An arginine projecting from a β-strand was the most distinctive residue of the site on Pcc1, a transcription factor from Nitrososphaera. Beside the strand lay a largely hydrophobic helical surface. The binder was an antibody Fv, and every structure and binding effect described here was computed rather than measured.

Target sequence: MKSYRAKIRVSAKSSRVAASIHDALAPDLKRLPKTEGRAAISLKNSDIIFDIETPDIASLRASINSYIRLADASYKCIVTAASNN

Starting Fv: VH: EVQLVESGAEVKKPGASVKVSCKASGYTFTDSLIHWVRQAPGQRLEWMGWIFANNGETKYSQKFQDRVTITRDTSASTAYMELSSLRSEDTAIYYCARTRAIQLNPGLTVYAEPLDYWGQGTLVTVSS VL: QSALTQPASVSGSPGQSITISCTGTSSDIGDGDDVSWFQQHPGKAPKLMLYDDTERASGVSSRFSGSKSGNTASLTISGLQAEDEADYYCSSRAGENKRVFGGGTKLTVL

In silico complex, binder last:
Amino acid sequence: MKSYRAKIRVSAKSSRVAASIHDALAPDLKRLPKTEGRAAISLKNSDIIFDIETPDIASLRASINSYIRLADASYKCIVTAASNN
Amino acid sequence: EVQLVESGAEVKKPGASVKVSCKASGYTFTDSLIHWVRQAPGQRLEWMGWIFANNGETKYSQKFQDRVTITRDTSASTAYMELSSLRSEDTAIYYCARTRAIQLNPGLTVYAEPLDYWGQGTLVTVSS
Amino acid sequence: QSALTQPASVSGSPGQSITISCTGTSSDIGDGDDVSWFQQHPGKAPKLMLYDDTERASGVSSRFSGSKSGNTASLTISGLQAEDEADYYCSSRAGENKRVFGGGTKLTVL
């Protein structure tokens, strides 16, 4: 059975923003069903790294798109919260 | 069929400037960094700088920052590198190479495989 | 000024495995992460073989593998073939997505 892997690097402008996005997303990644594959998230300086493994290419593409959209949404929430203070 | 096609070889005298072009095709040009890397005969690869084709932002190697200018024309899907005050040691092949980059929002950019496609190289010869 | 250290040359026979090392200077290259490897045949542009330490670029044979331990990255080529004879460069990503290159290693297949 083949598995499909991708590593996605999302760079933020600061390490503080990257850490906030990482912390916001890490619990959600732990709740993925094993049958849909696995994903890991890590933080390196100002970069958030998603390591994704799925049983087929269609699932890989869907996961990549989902994580990119979650990172974007998390950033927008963080920026909005900072502006209100 | 991603391609980066560079302009032709140049012969220059010391003190002159050279401007090398790099025309991209087969992908969305604005979704990339275009790097410039040179290689003198028999020498190592030397990174000079990049431009983000999306917004025109540049970063330069400390070695070249006073003499290099990287620009782009999005309507022509072309990046340019201009090196001024040429010396004989600037004789080299000048490559462009891309890294796909998508800006999700002002604070987040996604990067793919670095330097995944290269131009064919432009020989610049500086001789008196 | 950052630099990555590679051996000047390595050699091997067809069918053997060889390893090329790449050692960074920790203070000169920032974080020293994201090692990539490039293959360059004479007169040709470099070709991306590996990125992010271990990931193969699209279309690259599984004979090429990468690893990283401490400040040293390694490129291993198994089942050497004549066409593997080339120069190999490691590169790391520095701050602001700048690049640092190693001095290159000439691989000879005997």

The prefixes H: and L: mark the heavy and light chains, each numbered sequentially, and target residues have no prefix. At the start, CDR-H3 ran along the target strand, while light-chain aspartates met the arginine, R9.

## Mutant 1

With H:L108→D, predicted binding fell sharply. The leucine, in CDR-H3, had nestled among V10, A12, I21, A71 and Y75, whereas the mutant could not be placed reliably. Burying a carboxylate in this hydrophobic pocket was probably too costly.

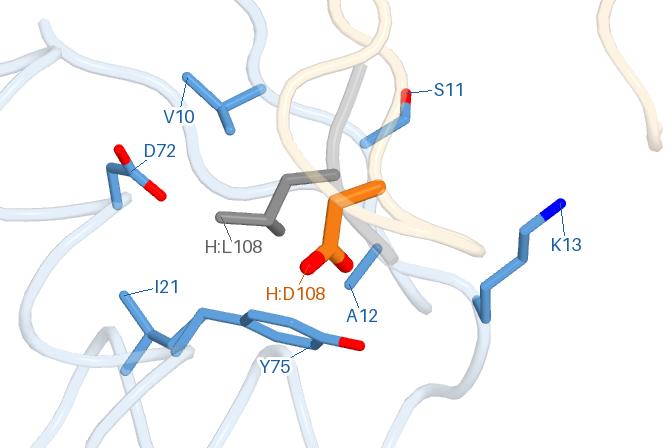
H:L108→D laid onto the earlier pose near V10, I21 and Y75, with the old side chain gray, the new one orange and target residues blue. Dashes in these pictures mark polar contacts in a single prediction; some don't hold up in repeat predictions, and the text doesn't count them.

## Mutant 2

H:N105→I/H:L108→Y/L:D33→Y/L:R93→D was predicted to make a far poorer binder. Its pose was uncertain. The swaps removed the side chains that had hydrogen-bonded to D72, filled the pocket and formed salt bridges with R9 and D47, so no single cause stood out.

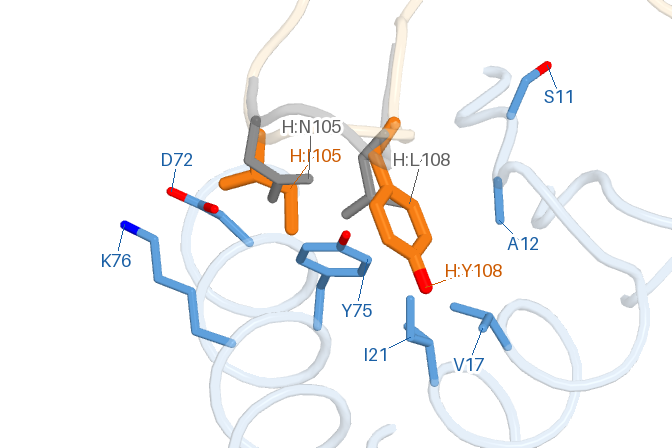
H:L108→Y/H:N105→I laid onto the earlier pose near I21, D72 and Y75.

## Mutant 3

With H:E113→N, the modelled association improved, and this mutant became the working design. Neither side chain at this CDR-H3 position touched the target consistently, and L:D52 lost its salt bridge to R9. The contacts did not explain the gain.

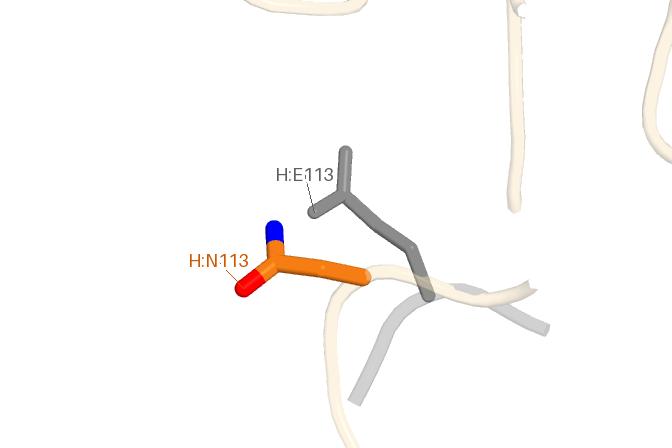
H:E113→N, with no target residue close enough to draw.

## Mutant 4

Between the working design and H:L104→P/H:Y111→G, the prediction favored the working design. Proline kept the I68 contact and added D72, while glycine kept the backbone bond to R9 but lost the packing on S11. H:G107 also lost its bond to K13 and H:L108 its contact with I21, suggesting that the loop had shifted.

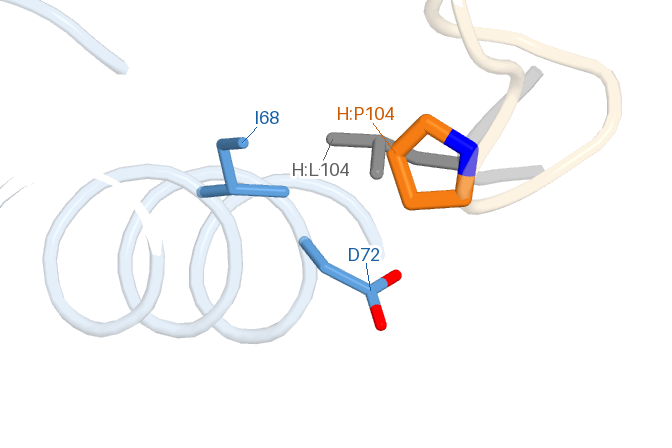
H:L104→P beside I68 and D72.

## Mutant 5

H:N105→G/H:T109→Y greatly lowered predicted affinity. The asparagine had hydrogen-bonded to D72 and rested on Y75, and the threonine had paired with the backbone of S11. No dependable pose emerged. Glycine could not replace the side-chain bond, though the tyrosine may also have contributed.

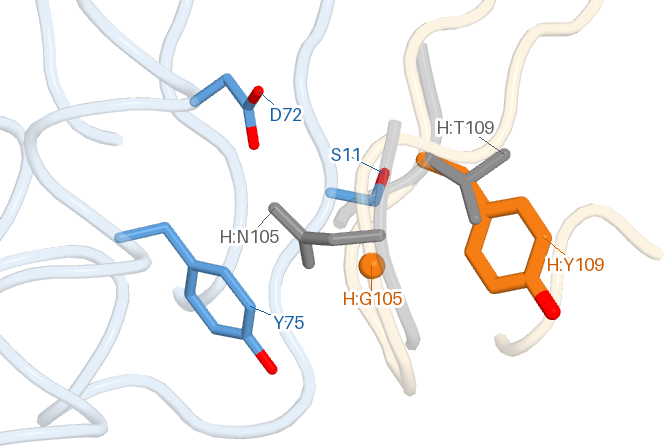
H:T109→Y/H:N105→G near S11, D72 and Y75.

## Mutant 6

Computed binding dropped steeply with H:N105→Y/H:T109→L. Again the pose was unresolved. The small amide beside D72 may have been hard to replace, or leucine may have suited the strand pairing less well than β-branched threonine.

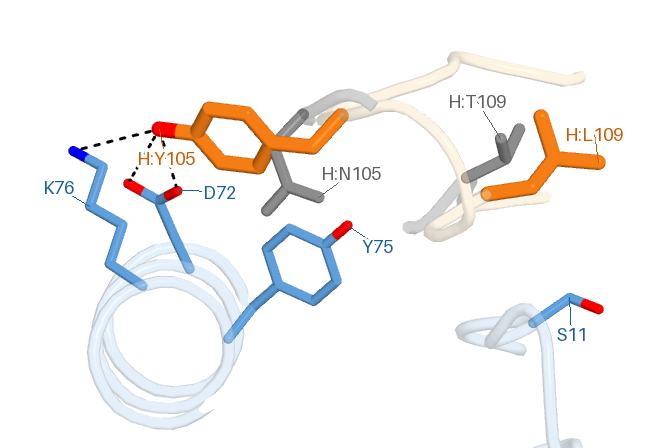
H:N105→Y/H:T109→L near S11, D72 and Y75.

## Mutant 7

H:Y111→F/H:A112→Y was predicted to make a better binder, and both swaps were kept. Phenylalanine preserved the backbone bond to R9 and the packing on S11, so the hydroxyl seemed dispensable. The new tyrosine reached I8, where alanine had made no lasting contact. That added hydrophobic surface plausibly helped, although neither swap was tested alone.

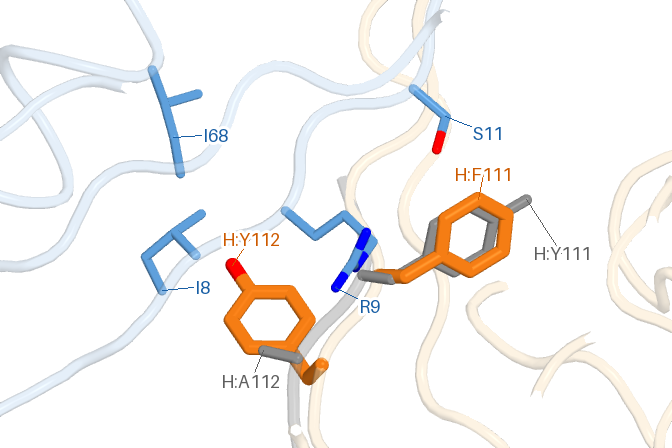
H:Y111→F/H:A112→Y beside I8, R9 and S11.

## Mutant 8

With H:L104→V/H:L108→S/L:D31→S/L:R93→S, the modelled association deteriorated badly. No clear pose remained. Small, polar serine was probably a poor filler for the leucine's pocket, but the swaps also shortened the side chain on I68 and removed the arginine paired with D47.

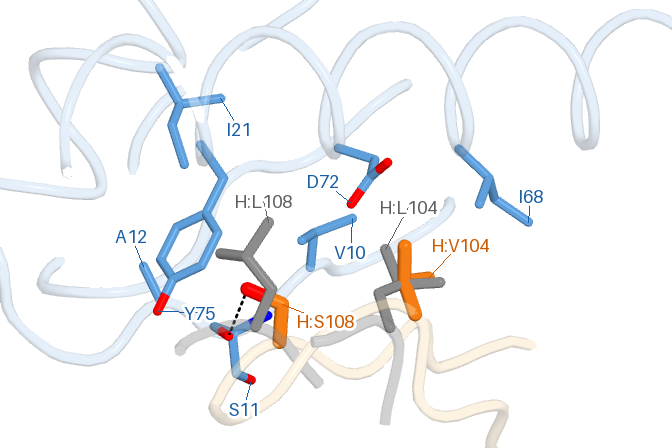
H:L108→S/H:L104→V near V10, I21, I68 and Y75.

## Mutant 9

Set against H:N105→H/H:G107→R, the working design was by far the better predicted binder. Yet histidine kept the D72 hydrogen bond and reached K76, while arginine kept the backbone bond to K13 and packed against it. H:L108 lost touch with I21, so the bulkier residues may have unseated the leucine.

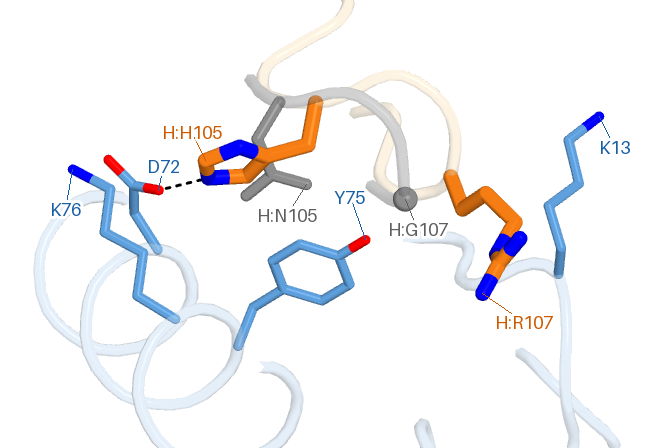
H:G107→R/H:N105→H beside K13, D72, Y75 and K76.

## Mutant 10

H:N105→Y/L:G32→Y cut predicted affinity heavily. The glycine, in CDR-L1, had only grazed K44, and the mutant had no trustworthy pose. As in mutant 6, a large ring had replaced the amide bonded to D72, a possible common cause.

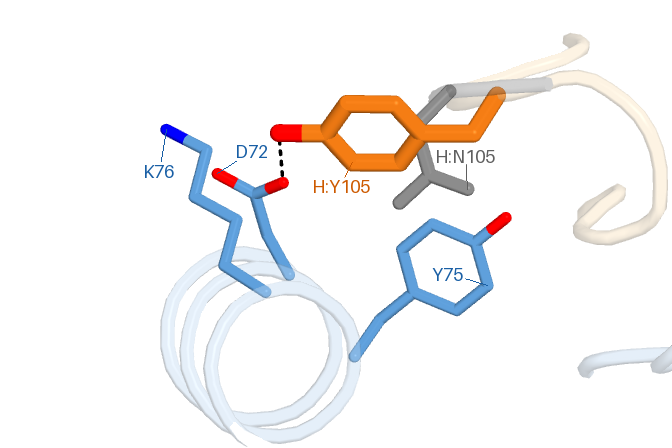
H:N105→Y near D72, Y75 and K76.

## Mutant 11

Predicted binding stayed about level with H:P106→K/L:E55→R, and the working design was retained. Lysine, like proline, only brushed K13 and Y75. In CDR-L2, arginine packed on R5 and hydrogen-bonded to its backbone, where glutamate had been making little contact. H:Y112 lost I8, however, perhaps offsetting that gain.

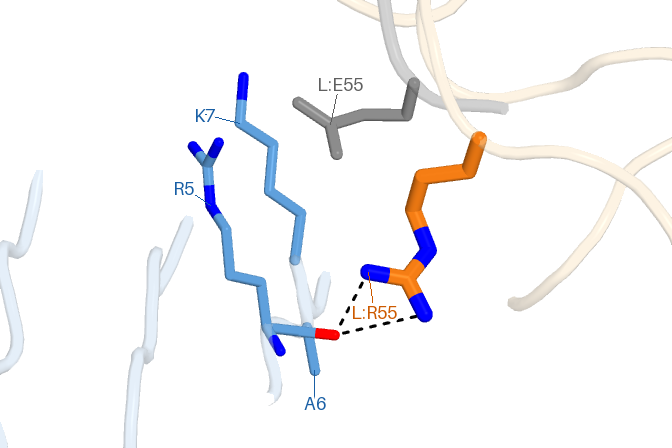
L:E55→R beside R5, A6 and K7.

## Mutant 12

H:N105→L/H:G107→D was predicted to leave a much weaker binder. The pose could not be established. Leucine is close to asparagine in size but cannot hydrogen-bond to D72 through its side chain, and aspartate may have strained the loop where glycine had bonded to the K13 backbone.

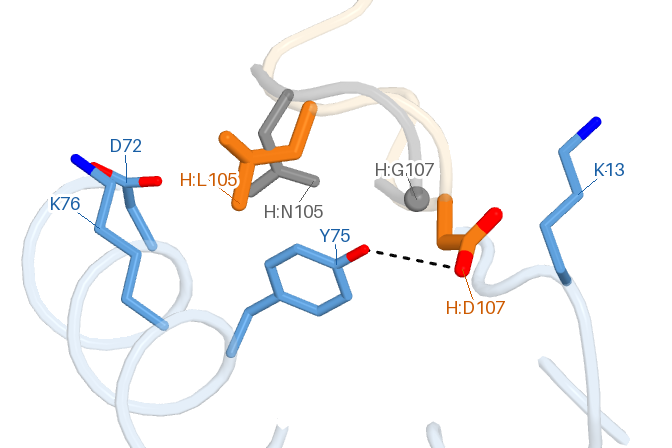
H:G107→D/H:N105→L near K13, D72 and Y75.

## Mutant 13

With H:L108→I/H:F111→S/L:G32→Y/L:D52→H, the computed association worsened greatly. Isoleucine kept I21 and Y75 but lost the leucine's contacts with V10, A12 and A71, and serine gave up the packing on S11. New light-chain hydrogen bonds, including those to the K7 and R9 backbones, apparently did not compensate. The pocket may have needed leucine's shape as well as its hydrophobicity.

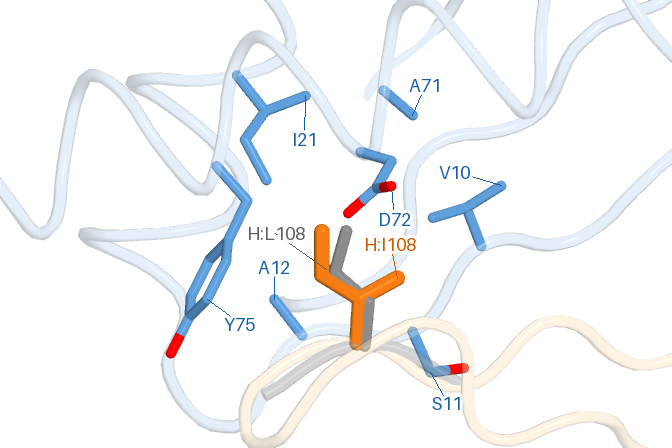
H:L108→I among V10, A12, I21, A71 and Y75.

## Mutant 14

Of the working design and H:I102→F/L:E55→Q, the mutant was the better predicted binder, and it was carried forward. Neither residue at H:102 held a steady contact. Glutamine packed on R5, which glutamate had scarcely reached, and L:D53 gained a salt bridge to K7, although L:K68 brought a like charge close. A better light-chain fit was one possible explanation.

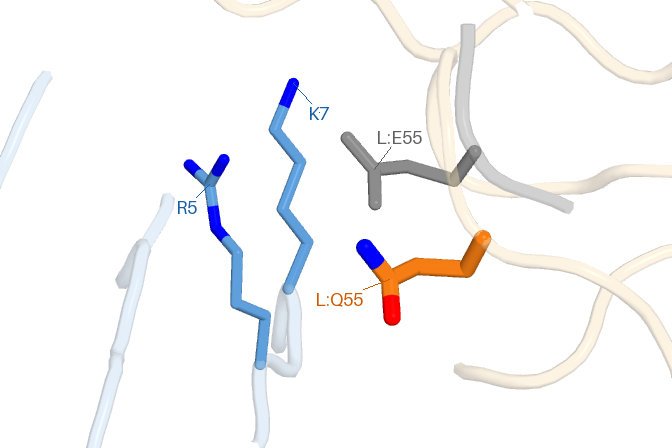
L:E55→Q beside R5 and K7.

## Mutant 15

H:T109→I/H:V110→A markedly reduced predicted affinity. Isoleucine kept the backbone bond to S11, alanine lost the valine's faint contact with I68, and H:L104 traded D72 for V10. These modest changes did not account for so large a loss.

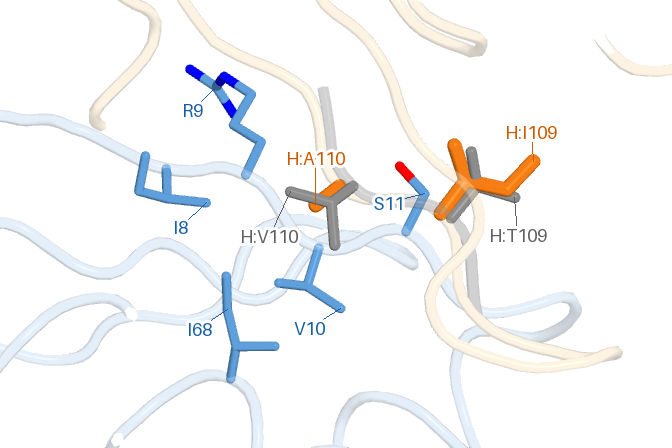
H:T109→I/H:V110→A near I8, V10, S11 and I68.

## Mutant 16

Modelled binding declined sharply with H:G107→L/L:S26→F. Where glycine had been making only light contact, leucine bonded to the K13 backbone and packed on K13, V17 and Y75. Phenylalanine, in CDR-L1, lost the serine's slight contact with K44. H:L108 no longer packed on Y75, suggesting, as in mutant 9, that added bulk had disturbed it.

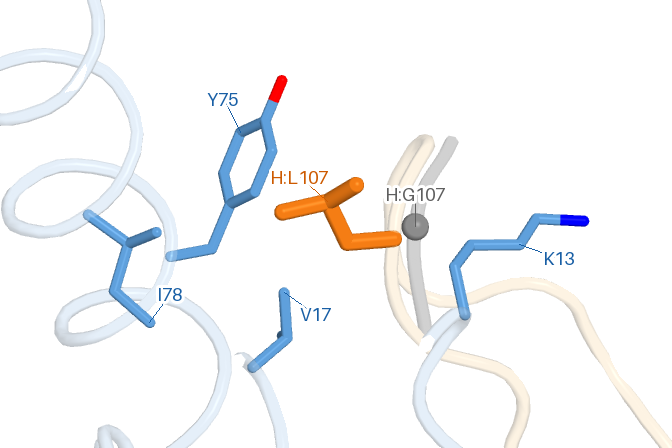
H:G107→L beside K13, V17 and Y75.

## Mutant 17

H:L104→I/H:V110→A/H:P114→R/L:R93→Y was predicted to give a better binder, and all four swaps were kept. Isoleucine added V10 to the I68 and D72 contacts, alanine settled against I8, and H:114 remained without a steady partner. In CDR-L3, tyrosine packed on R9 and hydrogen-bonded to D47, replacing a positive charge that had sat close to R9. H:F111 and H:N113 now packed on R9 too. Relief of repulsion plausibly helped, but no swap was isolated.

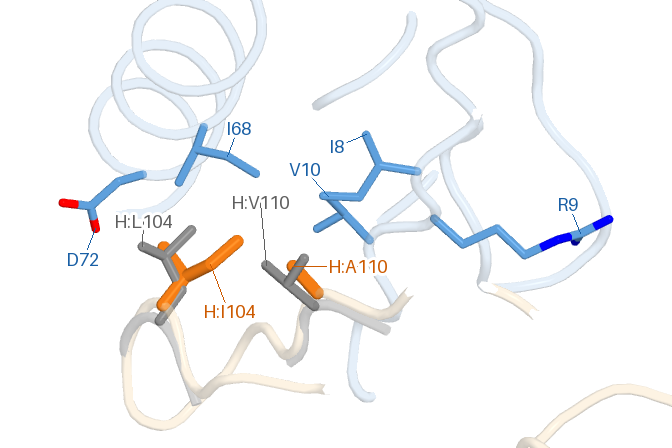
H:L104→I/H:V110→A beside I8, V10, I68 and D72.

## The final design

Mutant 17, which also carried the swaps of mutants 3, 7 and 14, was the best overall. It was predicted to bind far better than the starting Fv, with a confidently modelled interface.

Final Fv: VH: EVQLVESGAEVKKPGASVKVSCKASGYTFTDSLIHWVRQAPGQRLEWMGWIFANNGETKYSQKFQDRVTITRDTSASTAYMELSSLRSEDTAIYYCARTRAFQINPGLTAFYNRLDYWGQGTLVTVSS VL: QSALTQPASVSGSPGQSITISCTGTSSDIGDGDDVSWFQQHPGKAPKLMLYDDTQRASGVSSRFSGSKSGNTASLTISGLQAEDEADYYCSSYAGENKRVFGGGTKLTVL

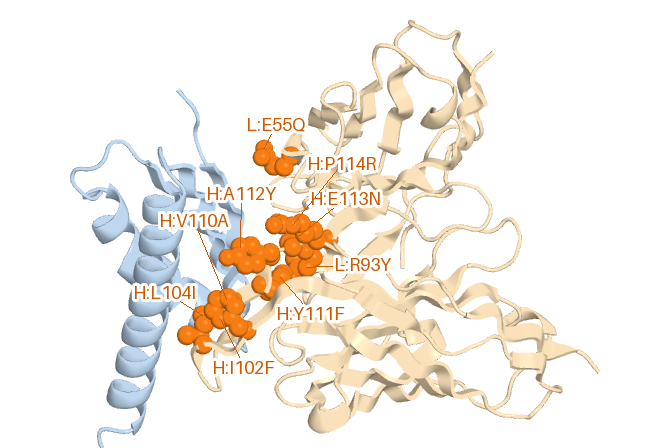
The final complex, with the target pale blue, the binder pale orange and side chains that differ from the start as orange spheres.

## What the target wanted

The predictions favored leucine at H:108, filling the pocket formed by V10, A12, I21, A71 and Y75. They also favored asparagine at H:105 to bond with D72, glycine at H:107 and threonine at H:109. Every mutant that altered one of these four fared far worse, although only H:L108→D was tested alone.

Along the strand, the preferred design paired the backbones of H:109 and H:111 with S11 and R9, and covered I8, V10 and I68 with the hydrophobic or aromatic residues H:F102, H:I104, H:A110 and H:Y112. R9 was met by the rings of H:F111 and L:Y93 and the carboxylate of L:D34. Further salt bridges joined L:D34 to K7, L:D33 to K44 and H:E57 to K13, while neutral L:Q55 rested on R5.

The predictions argued against charge in the pocket and, less directly, against bulk at H:105 or H:107 and a positive side chain beside R9. Extra contacts were not enough in mutants where the leucine's packing was disturbed.